The binder covers a patch near the C-terminus of a gamma-glutamylcyclotransferase from Clostridiaceae. The surface consists of a helix rich in charged side chains, the tail that follows it, and neighbouring strands and loops.

Target sequence: MTQKIFVYGSLMKGFFNYNNYLKDKIKSRKLAKVKGELYHLDNKGYPALLEGDDDVFGELIEIEDFDKNLVSLDTLEGYIEKNSELNEYNRVIKDIKLLDNEKILKAYVYSFNLKNIQNRNAKKTYIPSGSWREYMKVKSKRVI

The starting design is an antibody Fv: VH: DVQLQESGPGLVKPSQSLSLTCTVTGYSTDSDFDVNWIRQFPGNKLEWMGYISVYLQYYYNPSLKSRISITRDTSKNQFFLQLNSVTTEDTATYYCAIEDIDFEYWGQGTLVTVSA VL: DIVLTQSPTIMSVSPGEKVTLTCSASSSVDSYGLYWYQQKPGSSPKVWIYSASNLASGVPARFSGSGSGTSYSLTISSMEAEDAASYFCLQYRVGGKTFGGGTKLELK

The predicted pose of the binder on its target:
Amino acid sequence: MTQKIFVYGSLMKGFFNYNNYLKDKIKSRKLAKVKGELYHLDNKGYPALLEGDDDVFGELIEIEDFDKNLVSLDTLEGYIEKNSELNEYNRVIKDIKLLDNEKILKAYVYSFNLKNIQNRNAKKTYIPSGSWREYMKVKSKRVI
Amino acid sequence: DVQLQESGPGLVKPSQSLSLTCTVTGYSTDSDFDVNWIRQFPGNKLEWMGYISVYLQYYYNPSLKSRISITRDTSKNQFFLQLNSVTTEDTATYYCAIEDIDFEYWGQGTLVTVSA
Amino acid sequence: DIVLTQSPTIMSVSPGEKVTLTCSASSSVDSYGLYWYQQKPGSSPKVWIYSASNLASGVPARFSGSGSGTSYSLTISSMEAEDAASYFCLQYRVGGKTFGGGTKLELK
């Protein structure tokens, strides 16, 4: 049973959900990638992972108090129950490749749910680089 | 405080390779940033040469992509530029710069002259 | 590829006068990726304006940036001696950056 989560969007270190959901709860954090296709949700301001053959980059994390904190992440991601058409994101298990040593590990990933009718109609922009971090650096970098 | 220092030979002969090192100090080794190389020609024009992302994705200026290599030694916070087959037109001041979502820092630059 | 054109190459301005520097793109660019850099002799460039209109930390309020699409400008409401420098626009995009040719701003 995996107790690892792959994050590719607002839960990454330096982004707007990290402090409320993950800060001070991280046991380990490693740069990693997953296969898929990455989009930015234009009207939401956060990304969507769909099936595909691109490399999508993010972070493989282990969190303290896993079962409790997984409930909080499920709530944030709008995951209600397995296979529900009401889920905003589905929590699934995918193979994750570490960037430092190319080892493959299984982890939970929140994939965008196209069975949800509101998601099917969502305006989205394809991210060919597979990196939401790089996309947001163009859109929201600040020089403070 | 964060500091970047470019180092390498100041004089390179035509047809040889130009090799520079960027050393970053005063920054946490677990911090994520992209590393850019930029050069400035006599006459003041700036040219972005390329960058390596935190995910080790490499992006090069198309005008240089057959000659350029940017690499990273993650254990030492050192970053390398190699430019092959140089000509006198590659004479410039070479800068490294690091950046992420909320910062950008530049080195002081190093002059490389390509001359016979 | 995008070409950024800055004209004129050199501009001489008296103290207290309004300055407008222009940056023209060969095709439309996302204003979030449009930057201005200031460079003084002997120093590296510094980000001066980011995302077309936002002042970097420490930049005097007499500076402003504006524009969209193919036309961008940097304005100094009243020229000061310390503003004499070279100014470069830049287009930042995922996987690439392009500098404009620069304008050298001189005090008359």

Antibody residues carry HC or LC for heavy or light chain, and all others belong to the target. Numbering runs sequentially along each chain. Every structure here is a model, and each swap's effect on binding is computed rather than measured.

## Step 1: LC 30, 33 and 50

LC Asp30Tyr, Gly33Arg and Tyr50Glu make predicted affinity fall sharply. Originally, LC Asp30 pairs with Lys139, LC Gly33 grazes Val138, and LC Tyr50 lies against Lys141, Arg142 and Val143. The variant has no reliable pose, but losing a salt bridge and an aromatic surface while adding arginine near a basic region could all hurt.

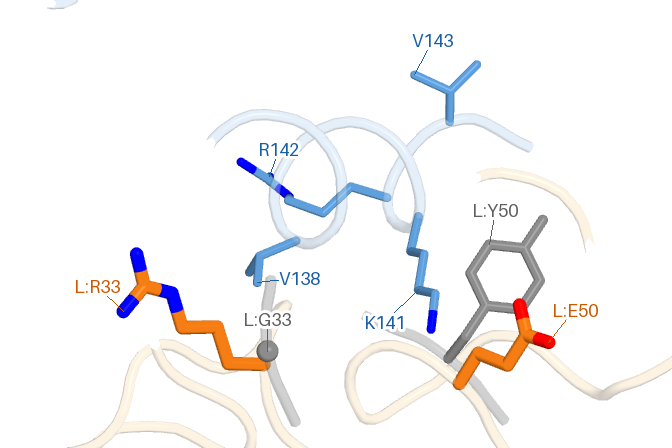
LC Tyr50Glu and Gly33Arg with target Val138, Lys141, Arg142 and Val143, showing old side chains in gray, new ones in orange and target residues in blue. Each close-up shows one of several predicted models, with close polar atoms joined by dashes; the text goes by what most predictions agree on, which may be fewer bonds.

## Step 2: HC 34 and 102

HC Asp34Lys with Asp102Arg is predicted to be strongly deleterious. HC Asp34 forms a salt bridge with Lys137, while HC Asp102 skims the tail around Arg142. No convincing pose emerges, plausibly because both swaps put positive charge beside positive charge.

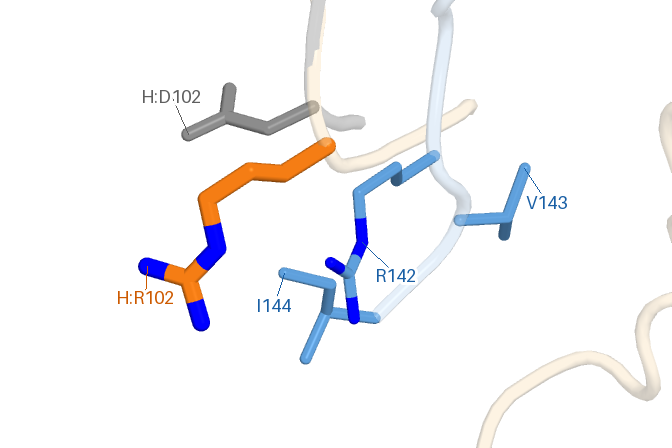
HC Asp102Arg, laid onto the earlier pose, with target Arg142, Val143 and Ile144.

## Step 3: LC 92 and 94

The predicted effect of LC Tyr92Glu and Val94Leu is negative. The glutamate keeps touching Val138 and pairs with Arg142, but gives up the tyrosine's hydrogen bond and packing with Lys137. LC 94 meets Glu134 either way. Elsewhere, two salt bridges to Lys141 disappear, so the new ion pair may not repay its cost.

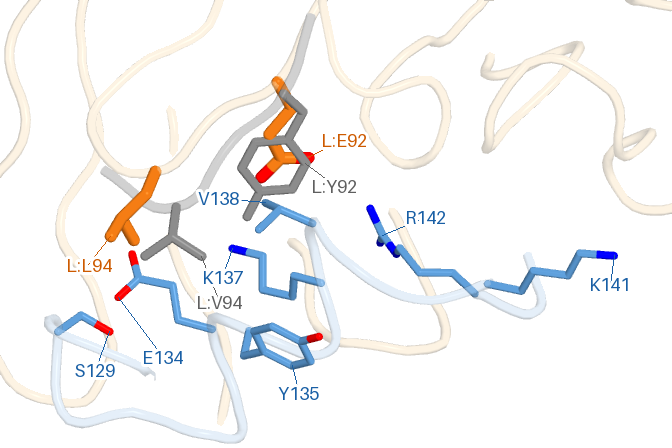
LC Tyr92Glu and Val94Leu with target Glu134, Lys137, Val138 and Arg142.

## Step 4: HC 55 and 101

With HC Tyr55Ile and Ile101Leu, predicted affinity falls. HC Tyr55 spans Phe57, Leu99, Ser131 and Arg133, whereas isoleucine reaches only the first two. HC Leu101 trades Met136 for Phe15 and retains Lys137. The shrunken footprint at HC 55 is a plausible cause.

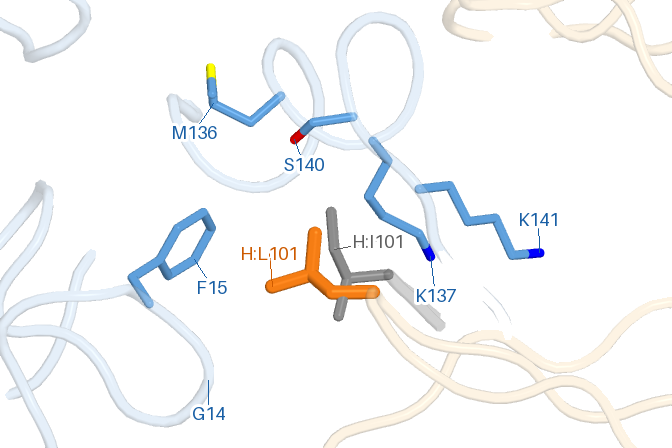
HC Ile101Leu with target Phe15, Met136 and Lys137.

## Step 5: HC 30, LC 50 and 92

HC Asp30Trp, LC Tyr50His and LC Tyr92Glu are together predicted to be deleterious. The tryptophan leans on the antibody's own HC Asp100. The histidine hydrogen-bonds to the Arg142 backbone but lacks the tyrosine's packing on Lys141 and Val143. LC Glu92 pairs with Lys137 and Arg142, yet HC Glu99 again loses Lys141, suggesting that bonds are being reshuffled to no advantage.

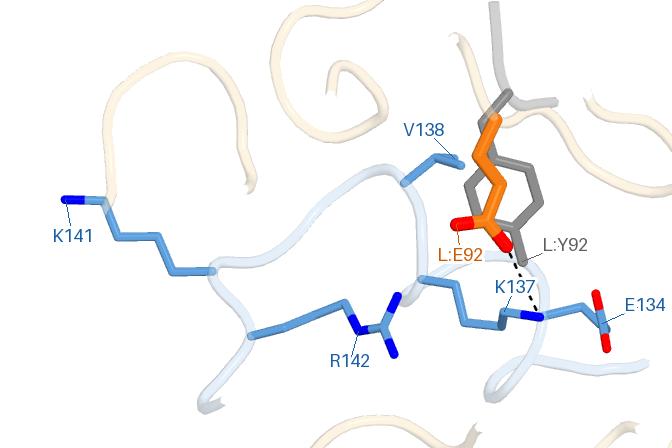
LC Tyr92Glu with target Lys137, Val138 and Arg142.

## Step 6: HC 101 and LC 95

HC Ile101Leu and LC Gly95Tyr raise predicted affinity, and both enter the best design so far. The leucine leaves Met136 for Gly14 and Phe15, still touching Lys137. LC Gly95 had no stable contact, but tyrosine reaches Ser129, packing against it and forming a hydrogen bond. That added reach may help, and the leucine's return suggests it was not the main problem in step 4.

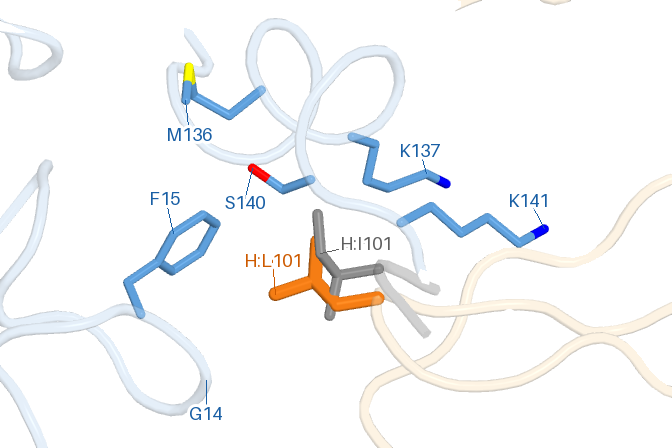
HC Ile101Leu with target Gly14, Phe15, Met136 and Lys137.

## Step 7: HC 53 and 103, LC 93

The predicted effect of HC Ser53Thr, HC Phe103Tyr and LC Arg93Thr is positive, so all three are kept. HC Thr53 packs against Glu134, and HC Tyr103 against Val143 and Ile144, where their predecessors only brushed the target. LC 93 remains marginal, though removing its positive charge may suit this basic surface. Together, these changes appear to outweigh losing the HC Tyr51 hydrogen bond to Glu134 and the HC Glu99 bridge to Lys141.

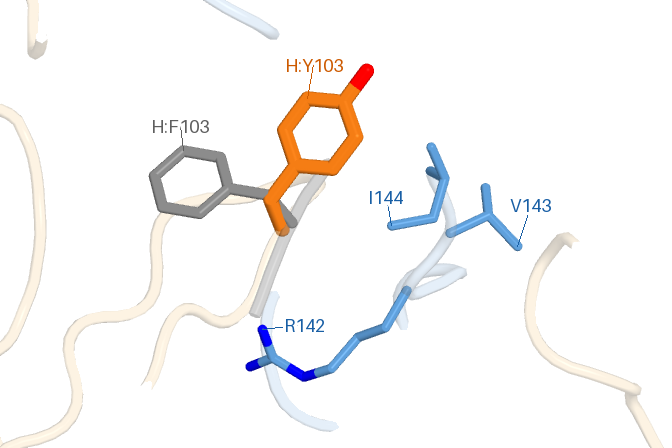
HC Phe103Tyr with target Arg142, Val143 and Ile144.

## Step 8: HC 55 and LC 57

Predicted affinity drops with HC Tyr55Asn and LC Ser57Gly. Asparagine retains Phe57 and Leu99 and hydrogen-bonds to Ser131, but misses Leu31 and Arg133. The glycine gains a backbone hydrogen bond with Val143. As in step 4, a smaller side chain seems unable to replace the broad ring at HC 55.

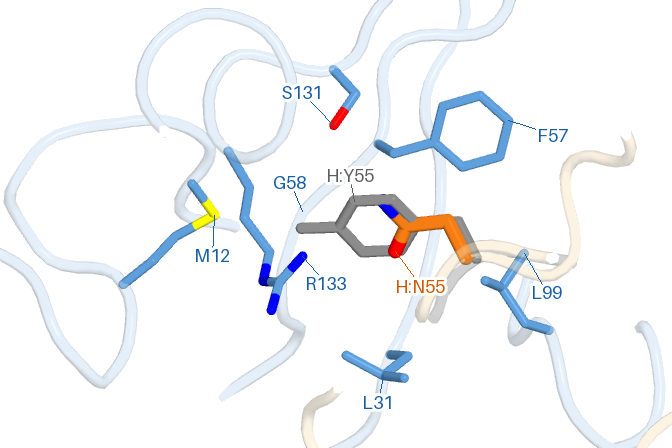
HC Tyr55Asn with target Leu31, Phe57, Leu99, Ser131 and Arg133.

## Step 9: HC 53 and LC 33

HC Thr53Ala and LC Gly33Asp have a strongly negative predicted effect. No dependable pose is found. Alanine may forfeit the threonine's packing on Glu134, and aspartate puts a charge near hydrophobic Val138, but the old contacts hardly explain so large a loss.

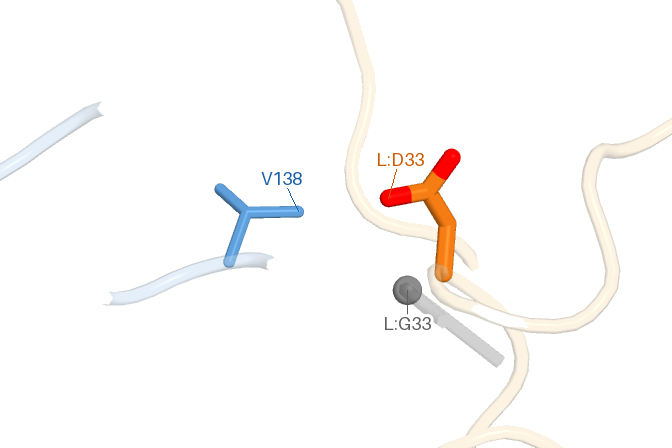
LC Gly33Asp, laid onto the earlier pose, with target Val138.

## Step 10: HC 32 and 54

The pair HC Asp32Ile and Val54Thr is predicted to be deleterious. Isoleucine packs on Lys13 and Arg133 but cannot reproduce the aspartate's salt bridge with Arg29, and a backbone hydrogen bond to Arg133 also goes. HC 54 shifts from Arg133 to Leu31. Greasy contact seems a poor substitute for charge pairing here.

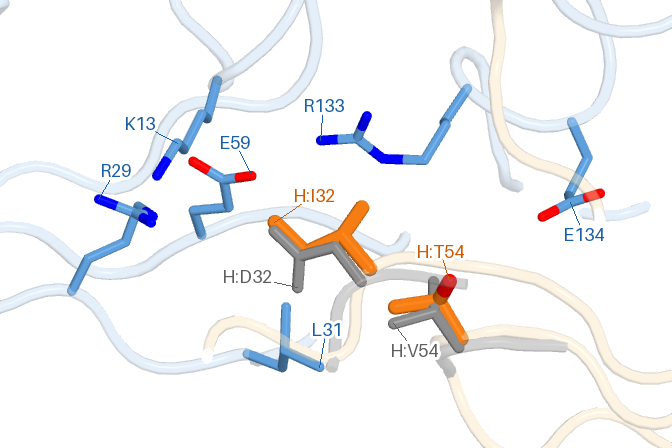
HC Asp32Ile and Val54Thr with target Lys13, Arg29, Leu31 and Arg133.

## Step 11: HC 34 and LC 93

HC Asp34Asn with LC Thr93Trp lowers predicted affinity. Asparagine turns an awkward like-charge approach to Glu134 into a hydrogen bond, but surrenders salt bridges to Arg133 and Lys137. The tryptophan, for all its bulk, still only grazes Val138. As in step 2, the acid at HC 34 looks worth keeping.

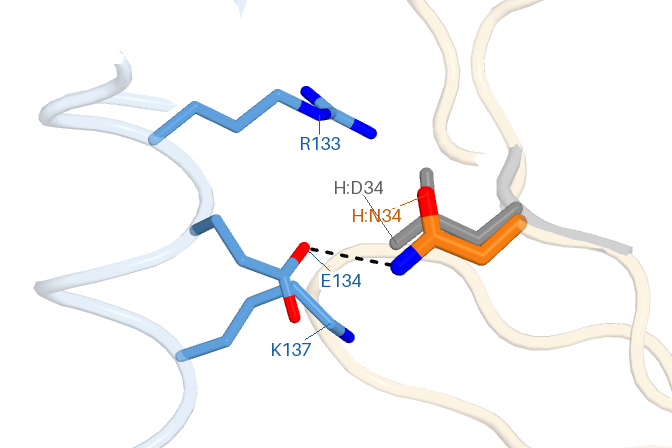
HC Asp34Asn with target Arg133, Glu134 and Lys137.

## Step 12: LC 30 and 33

LC Asp30Glu and Gly33Gln are predicted to be beneficial, and both join the best design so far. Neither new side chain holds a lasting target contact, so direct interactions do not explain the gain. LC Tyr32 and LC Val94 now pack against Val138, which hints at an indirect adjustment of the loops.

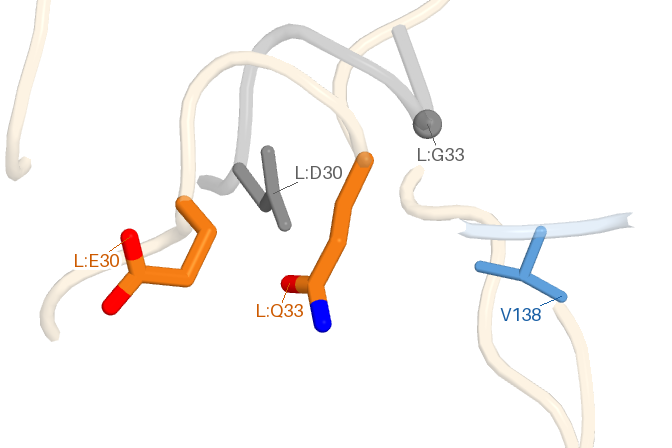
LC Gly33Gln and Asp30Glu with target Val138.

## Step 13: HC 57, LC 35 and 95

Predicted affinity falls steeply with HC Gln57Gly, LC Tyr35Phe and LC Tyr95Glu. HC Gln57 and LC Tyr95 both hydrogen-bond to the Ser129 backbone, and the glutamine also rests on Phe57. Their replacements lose all of this. LC Phe35 packs more closely on Lys141, but that probably cannot offset releasing Ser129 from both chains.

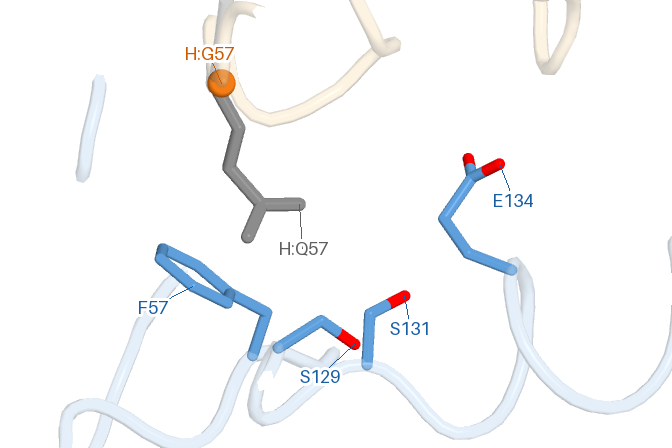
HC Gln57Gly with target Phe57, Ser129, Ser131 and Glu134.

## Step 14: HC 56 and 99

HC Leu56Met and Glu99Tyr are predicted to be highly deleterious. Methionine loses the leucine's faint contact with Leu99. Tyrosine packs on Lys137 and hydrogen-bonds to its backbone, but lacks the glutamate's salt bridges to Lys137 and Lys141, the likelier source of the loss.

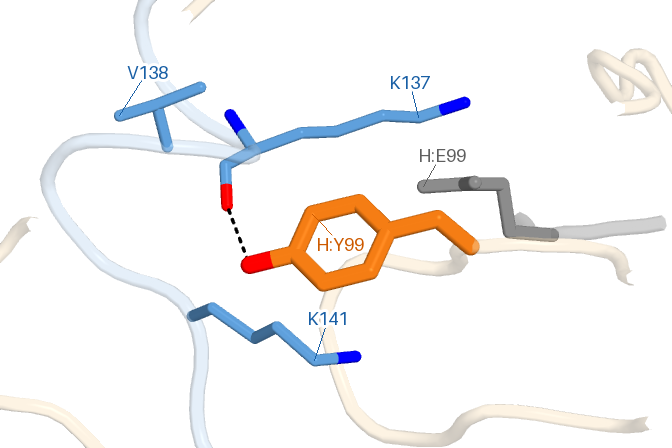
HC Glu99Tyr with target Lys137, Val138 and Lys141.

## What this target wants

The best design overall comes from step 12, with a confidently modelled interface and predicted binding far better than at the start. It carries HC Ser53Thr, Ile101Leu and Phe103Tyr, plus LC Asp30Glu, Gly33Gln, Arg93Thr and Gly95Tyr.

Final sequence: VH: DVQLQESGPGLVKPSQSLSLTCTVTGYSTDSDFDVNWIRQFPGNKLEWMGYITVYLQYYYNPSLKSRISITRDTSKNQFFLQLNSVTTEDTATYYCAIEDLDYEYWGQGTLVTVSA VL: DIVLTQSPTIMSVSPGEKVTLTCSASSSVESYQLYWYQQKPGSSPKVWIYSASNLASGVPARFSGSGSGTSYSLTISSMEAEDAASYFCLQYTVYGKTFGGGTKLELK

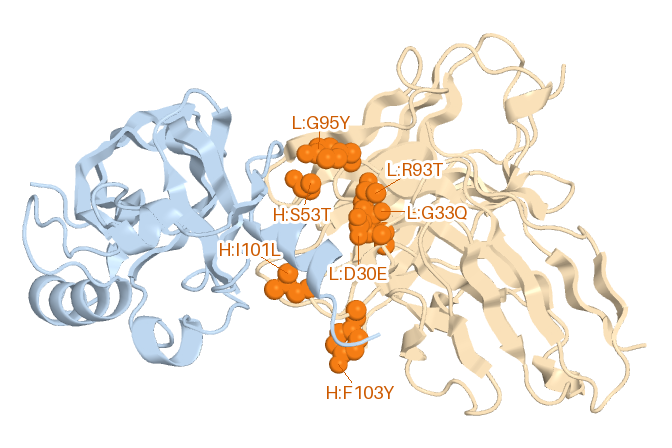
The final complex, with the target in pale blue, the binder in pale orange and changed side chains as orange spheres.

Since swaps were always combined, individual preferences remain inferences. The predictions favor acids at HC 32, 34 and 99, facing Arg29, Arg133, Lys137 and Lys141. They favor tyrosine at HC 55 over the Phe57 and Leu99 patch, and hydrogen-bond donors that reach Ser129 from HC 57 and LC 95. Packing completes the interface: HC Thr53 on Glu134, HC Leu101 by Phe15, LC Tyr92 on Val138, and HC Tyr103 and LC Tyr50 along the hydrophobic end of the tail.

The predictions argue against neutralizing or reversing those acids, shrinking the ring at HC 55, or placing either charge at LC 33. Even on this basic surface, they disfavor trading a well-seated tyrosine for another glutamate.